The target is the UPF0102 protein SAMN02745973_00187, from Bacillota.

Target sequence: MDNHIKIGKMGEREAAKFLKKKGYHIIQSNFRCRFGEIDLIARHKDTLVFIEVKTRKNNLYGTPGQAVNKTKQKKIVKTALYYLKRNDLYDENVRFDIVEVWQHDHKVKSIHVISNAFFIS

Starting binder sequence: EEEIKEEIKREAKEIIDEIRREDPDEFSKEEFRRLGYALVKIFVRAFGLSSRALQRLFAMFFQ

Structure prediction before any mutation:
């Protein structure tokens, strides 16, 4: 059943649309290397932003943000460092954001951006 | 402040060491140094530390 693939792609497309309205300029999607993968890479003002998109259901239970666990954070960070090397972007200001896409009945209900979301524990 | 800096040292070193182990030939010594600095800068901004803290933490990669 390919439903999971369709849901994930829709969440990423909607996140990208939302981020564009918020002043982000999307550079790339689905960057992968041997260390891991990054859902979206964008610029926001003077900062290069690496973005994890989390699709969530049932906004009715409130919004305790699901943290990206430390293992996942390290994979994303290593992948980002490889991206910096590959593109000679070592000197950029860099941050990591989480975009939560809340869905109900296969429709996006809300999108929340958590800026600078890593390393807060 | 010292606890945060020690955590940054440990986490940054761990990440760089993991990259070195997983792909030892992909990066030159100079590239590892630049990645180390970039990583420390990311942490310093995330924790709201000063530029002085950045300079002190960066020195750990030249020992």
């Amino acid at each position: 059943m390919d439903n999971h693939i369709k849901i994930g792609k829709m969440g990423e497309r909607e996140a990208a649309k939302f981020l564009k309205k918020k002043g982000y300029h999307i550079i790339q999607s689905n960057f992968r290397c041997r260390f891991g993968e990054i859902d979206l890479i964008a610029r926001h003002k003077d900062t290069l932003v690496f973005i994890e998109v989390k699709t969530r259901k049932n906004n009715l239970y409130g919004t305790p943000g699901q943290a990206v666990n430390k293992t996942k954070q390290k994979k994303i960070v290593k992948t980002a460092l490889y991206y910096l090397k590959r593109n000679d972007l070592y000197d950029e200001n860099v941050r990591f954001d989480i975009v939560e896409v809340w869905q109900h009945d296969h429709k996006v209900k809300s999108i929340h951006v958590i800026s600078n979301a890593f390393f807060i524990s | 402040e010292e606890e945060i800096k020690e955590e940054i040292k440990r986490e940054a070193k761990e990440i760089i060491d993991e990259i070195r182990r997983e792909d030892p030939d992909e990066f030159s010594k100079e590239e590892f140094r630049r990645l180390g600095y970039a990583l420390v800068k990311i942490f310093v901004r995330a924790f709201g530390l000063s530029s002085r803290a950045l300079q002190r933490l960066f020195a750990m990669f030249f020992q």

All structures and changes in binding described here are computed by a model that evaluates predicted interfaces, and none is measured.

## Mutant 1: I15L and E22S

Both mutations lie in the binder's first helix. I15 rests against target K74 and V77, while E22 touches target F35, forms a salt bridge with K78 and makes a backbone hydrogen bond to target R34. With I15L and E22S, the predicted affinity of the binder for the target falls sharply.

L15 keeps K74 but exchanges V77 for K78, S22 retains only F35, and binder F27 loses its own contact with F35. A short, neutral serine cannot replace the charge pairing with K78, which may explain the decline, although the leucine could also contribute. The starting design remains the template, the best design so far and the basis for the next mutant.

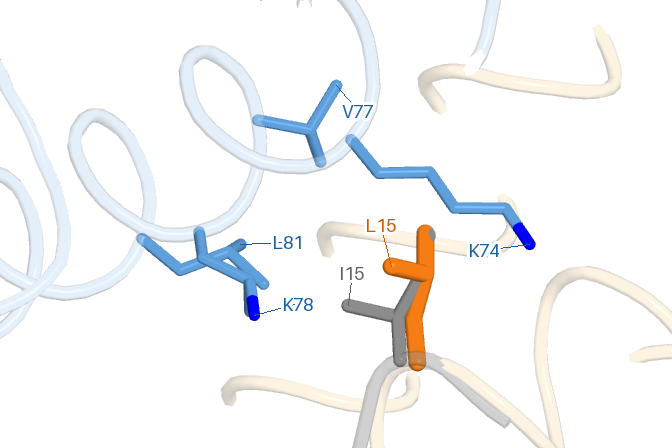
I15L is shown with target K74, V77, K78 and L81, with the old side chain in gray, the new one in orange and target residues in blue. These views use one predicted model apiece and draw its polar contacts as dashes; only those that persist from model to model count as bonds in the text.

## Mutant 2: E14D

E14, in the first helix, forms a salt bridge with target K74. When E14D is put into the binder, predicted affinity holds about level.

D14 keeps the bridge, and binder E18 also settles against K74. The long, flexible lysine can probably reach an acid of either length. The template is unchanged.

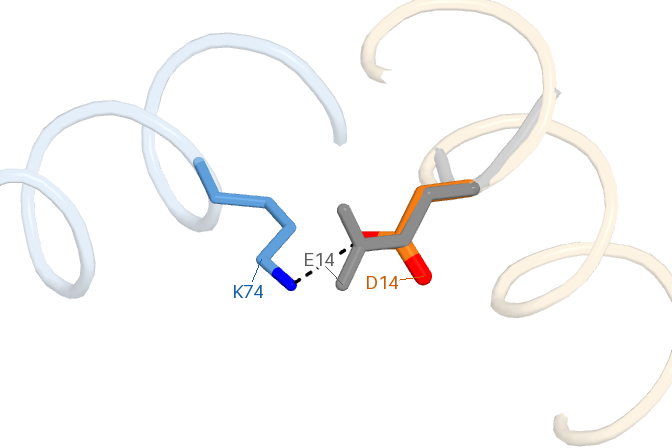
E14D is shown with target K74.

## Mutant 3: D23N and F27R

In the loop between the binder's first and second helices, D23 touches target R34, and F27 lies against target F35 and K85. These residues become asparagine and arginine, and the outcome for predicted binding is a large decline.

The mutant cannot be placed reliably on the target, so its contacts offer no explanation. Removing an acid and an aromatic ring while adding a positive charge plausibly suits this basic, partly aromatic patch poorly. Neither mutation is kept.

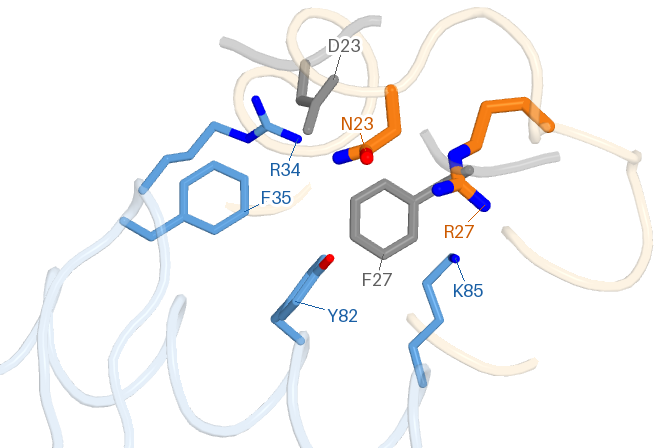
D23N and F27R are shown with target R34, F35, Y82 and K85.

## Mutant 4: E22L and R34Y

Binder E22 engages target R34, F35 and K78. The binder's own R34, in the second helix, bridges to target D88 and D91 and leans on Y90. When E22L and R34Y are introduced into the template, modelled binding is greatly weakened.

L22 keeps only F35, and Y34 only Y90. Binder E18 loses its salt bridge to K74, while E11 gains one and I15 reaches K78. Lost charge pairing is a likely cause, but the two mutations cannot be separated, and both are discarded.

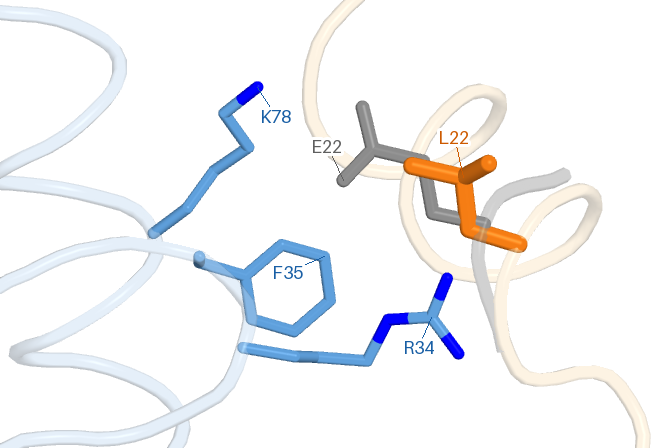
E22L is shown with target R34, F35 and K78.

## Mutant 5: L35V

Binder L35, in the second helix, sits against target L81 and Y90. The L35V mutant is predicted to bind more tightly than the template.

V35 keeps the same partners, and the new contacts appear in the loop, where binder D23 reaches target F35 and binder F27 reaches Y82. The smaller side chain may let the loop settle closer while preserving the hydrophobic contact. This mutant becomes the template.

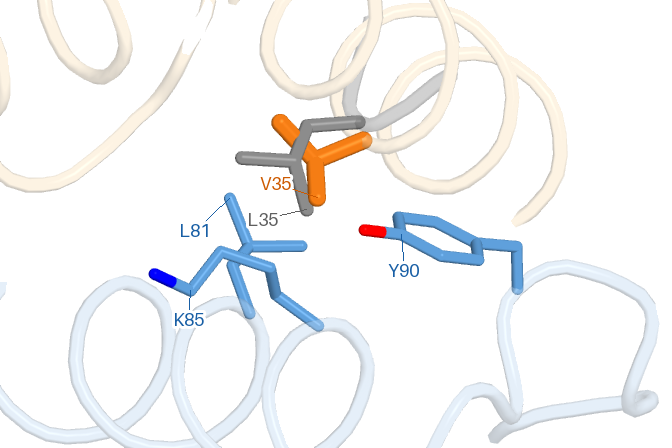
L35V is shown with target L81, K85 and Y90.

## Mutant 6: E18D

From the first helix, E18 forms salt bridges with target K74 and K78. With E18D, the computed affinity stays about where it was.

The shorter aspartate loses these bridges and only grazes K78. They may be dispensable because the neighboring acids E14 and E22 already serve the same lysines. The template retains E18.

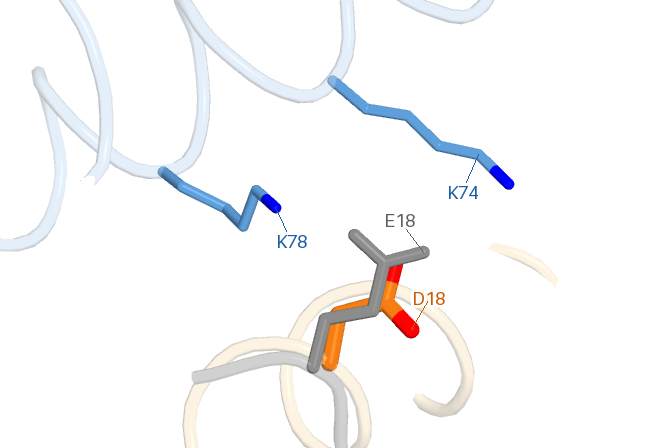
E18D is shown with target K74 and K78.

## Mutant 7: E22A and K41E

In the current template, E22 touches target F35 and pairs with K78, while K41, in the second helix, hydrogen bonds to target N93. Putting E22A and K41E into the binder lowers its predicted affinity sharply.

No dependable arrangement of the complex emerges. Alanine removes the acid facing K78, and E41 would put a negative charge near target D91 and E92. Either could be costly, and neither is carried forward.

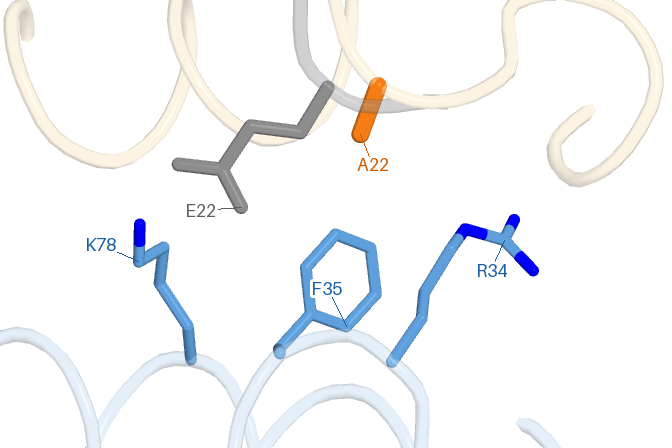
E22A is shown with target R34, F35 and K78.

## Mutant 8: F43M and F47K

F43 and F47, in the binder's second helix, both lie against F119 near the target's C terminus. The changes are F43M and F47K, and the predicted outcome for binding is an improvement.

M43 maintains the contact with F119, K47 hydrogen bonds to its backbone, and binder A46 no longer touches it. A flexible hydrophobic side chain and a hydrogen bond donor may fit this loop better than two rigid rings, although the gain cannot be assigned to either alone. Both join L35V in the template.

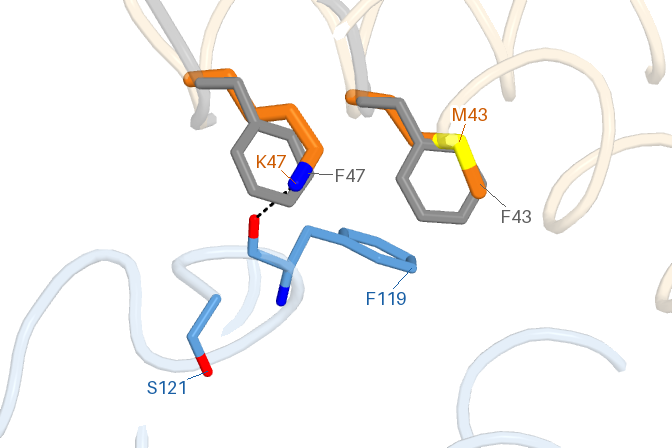
F43M and F47K are shown with target F119 and S121.

## Mutant 9: E18D and R34K

Binder E18 lies along target K74 and pairs with it and K78. Binder R34 now bridges to target D88 and touches Y90. Introducing E18D and R34K into the template leaves predicted binding essentially unchanged.

D18 only brushes the lysines, and K34 keeps Y90 without the bridge to D88. Exposed salt bridges often contribute little because water competes for the charges, which may be the case here. The template stands.

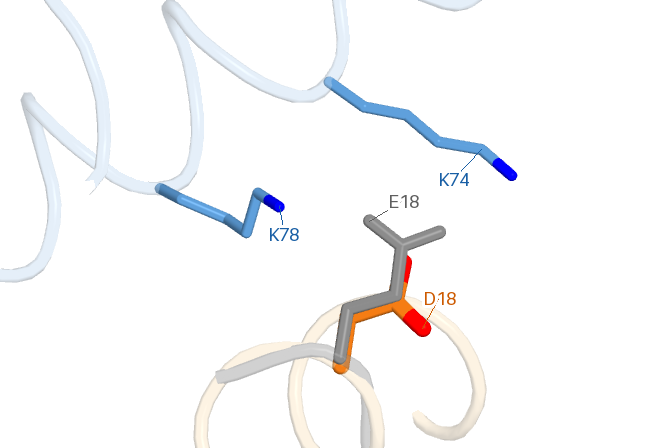
E18D is shown with target K74 and K78.

## Mutant 10: E31L and R45D

In the second helix, E31 lies against target K85 and R45 against target N93. The mutant carrying E31L and R45D is expected to bind more loosely than the template.

L31 makes only glancing contact with K85 and Y90, and D45 has no consistent partner. Binder I19 loses L81, F27 loses target F35, and E26 exchanges its backbone hydrogen bond to K85 for simple contact, although A46 regains F119. Removing an acid beside K85 and adding one near the target's acidic loop may both be unfavorable. The pair is dropped.

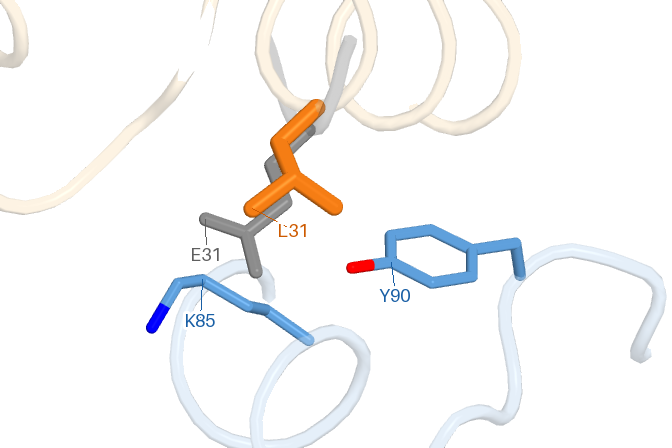
E31L is shown with target K85 and Y90.

## Mutant 11: R34K

Binder R34, which pairs with target D88 and rests on Y90, is now mutated alone. With R34K, the predicted affinity remains about the same.

K34 again keeps Y90 and gives up D88. This isolates the result of mutant 9 and suggests that the salt bridge adds little. Arginine stays in the template.

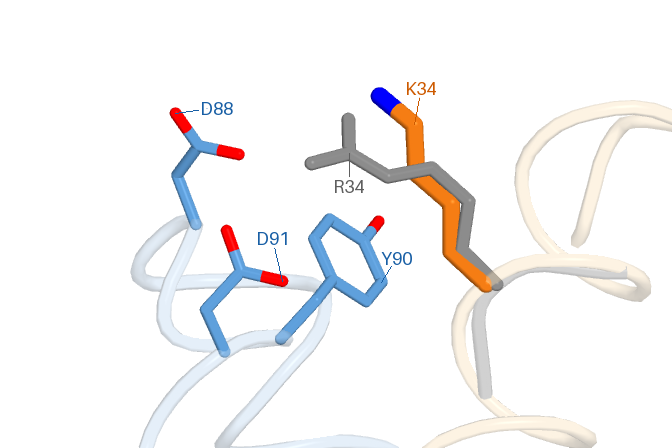
Binder R34K is shown with target D88, Y90 and D91.

## Mutant 12: D23E and R34M

Binder D23 touches target R34 and F35 and forms a salt bridge with that arginine, while binder R34 meets target D88 and Y90. When D23E and R34M are put into the binder, modelled affinity holds.

E23 reproduces the aspartate's contacts, and M34 keeps only Y90. Elsewhere, binder A46 gains a backbone hydrogen bond to target N116, and I19 loses L81. Position 34 appears not to need a charge, though compensation between the mutations is possible. Neither is adopted.

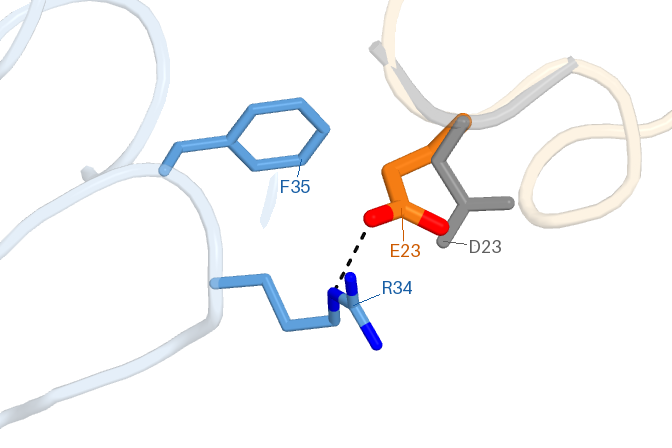
D23E is shown with target R34 and F35.

## Mutant 13: F27L

The loop residue F27 lies against target F35, Y82 and K85. It is changed to leucine, and the outcome for computed binding is a decline.

L27 retains only K85, and binder I19 slips off L81. Leucine is hydrophobic but presumably lacks the broad face needed to reach the target's aromatic rings. The template keeps F27.

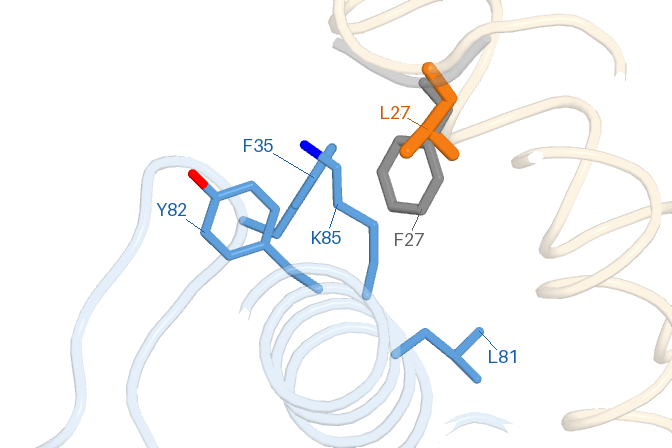
F27L is shown with target F35, L81, Y82 and K85.

## Mutant 14: E18Y and E22W

In the first helix, E18 pairs with target K74 and K78, and E22 pairs with K78 while touching target F35. When E18Y and E22W are introduced, predicted binding is weakened.

Y18 lies against K74, K75 and K78, and W22 against F35 and K78, but the salt bridges are gone. The surrounding contacts shift too: binder I15 moves from V77 to F119, I19 loses F35, and E26 pairs with target R34 as D23 ceases to lie against it. The bulky rings may displace the helix while leaving the lysines short of acidic partners. Both mutations are set aside.

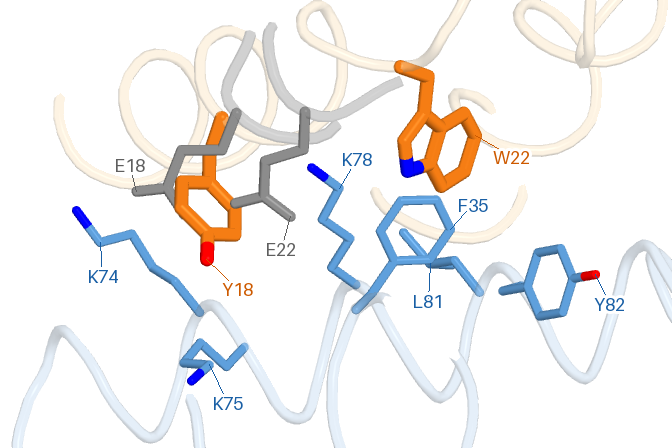
E18Y and E22W are shown with target F35, K74, K75, K78, L81 and Y82, with the old binder laid onto the new pose.

## Mutant 15: F27I

Here isoleucine replaces F27, the loop residue contacting target F35, Y82 and K85. The F27I mutant is predicted to bind less tightly than the template.

I27 touches only K85. Binder I19 loses L81 and E26 its backbone hydrogen bond to K85, while A46 gains contacts with N116 and F119. As with leucine, an aliphatic side chain seems unable to span the patch, and the mutation is not kept.

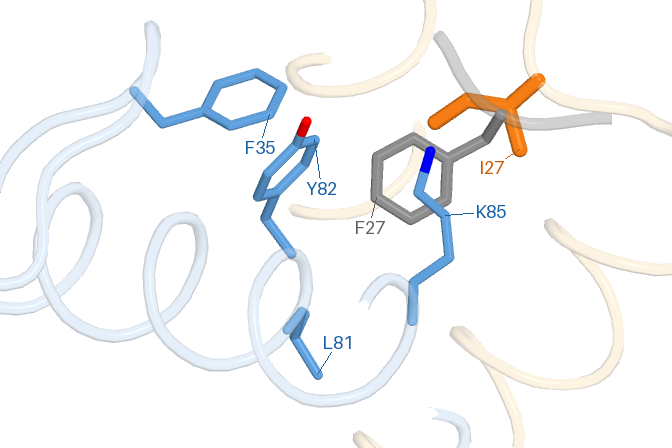
F27I is shown with target F35, L81, Y82 and K85.

## Mutant 16: D23W

In the binder's loop, D23 touches target F35 and forms a salt bridge with target R34. With D23W, the expected affinity is little changed.

W23 spreads over target C33, R34, F35 and Y82, and this wider contact may offset the lost salt bridge. Since an acid is apparently not essential here, F27R becomes the likelier cause of the decline in mutant 3, although asparagine is never tested alone. The template retains D23.

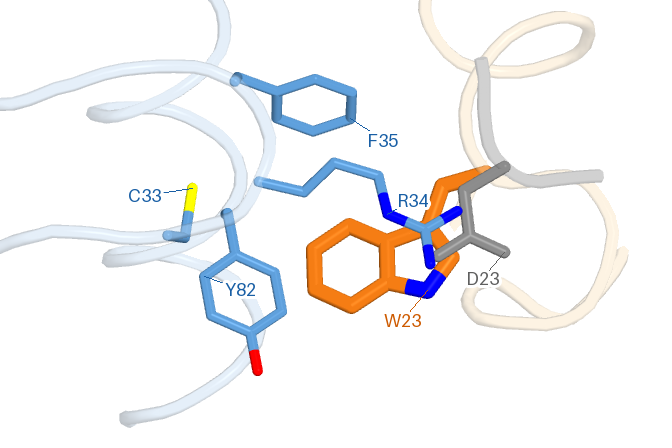
D23W is shown with target C33, R34, F35 and Y82.

## Mutant 17: F27H

Histidine now takes the place of F27, which meets target F35, Y82 and K85. With this mutation in the binder, predicted affinity falls.

H27 hydrogen bonds to K85 but loses the aromatic partners. Binder I19 also loses L81, D23 loses F35, and E26 loses Y82. A smaller, polar ring apparently supports this cluster less well than phenylalanine, and the template is unchanged.

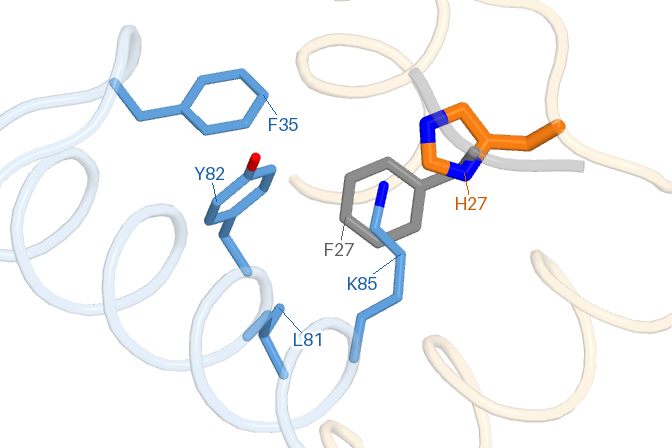
F27H is shown with target F35, L81, Y82 and K85.

## The final design

The best design is mutant 8, which carries L35V, F43M and F47K. It is predicted to bind far more tightly than the starting design, and its interface is modelled with confidence.

Final binder sequence: EEEIKEEIKREAKEIIDEIRREDPDEFSKEEFRRVGYALVKIMVRAKGLSSRALQRLFAMFFQ

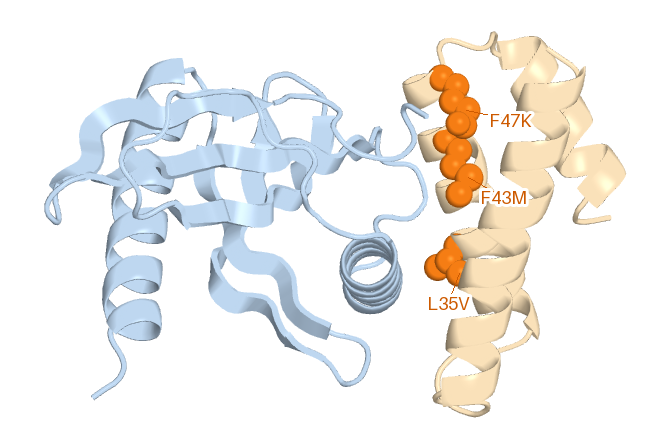
The final complex is shown with the target in pale blue, the binder in pale orange and the side chains that differ from the start as orange spheres.

The predictions favor a hydrophobic center bordered by acids that face the target's lysines. The clearest preference is for phenylalanine at binder position 27, against target F35, Y82 and K85, where leucine, isoleucine and histidine each weaken predicted binding. At binder position 35, valine is favored over leucine against target L81 and Y90. Binder I19, L39 and I42 supply further hydrophobic contact but remain unvaried. Beside target F119, methionine at 43 together with lysine at 47 is preferred to a pair of phenylalanines.

Glutamate at binder position 22, facing target K78, appears worth keeping: every mutant lacking it fares worse, though each carries a second mutation. Binder positions 14 and 18 accept either acid, 23 accepts an acid or tryptophan, and 34 tolerates lysine or, alongside D23E, methionine. With the same caution about paired mutations, the predictions argue against bulky aromatics at 18 and 22, arginine at 27, removal of the acid at 31, and acids at 41 or 45 near target D91 and E92.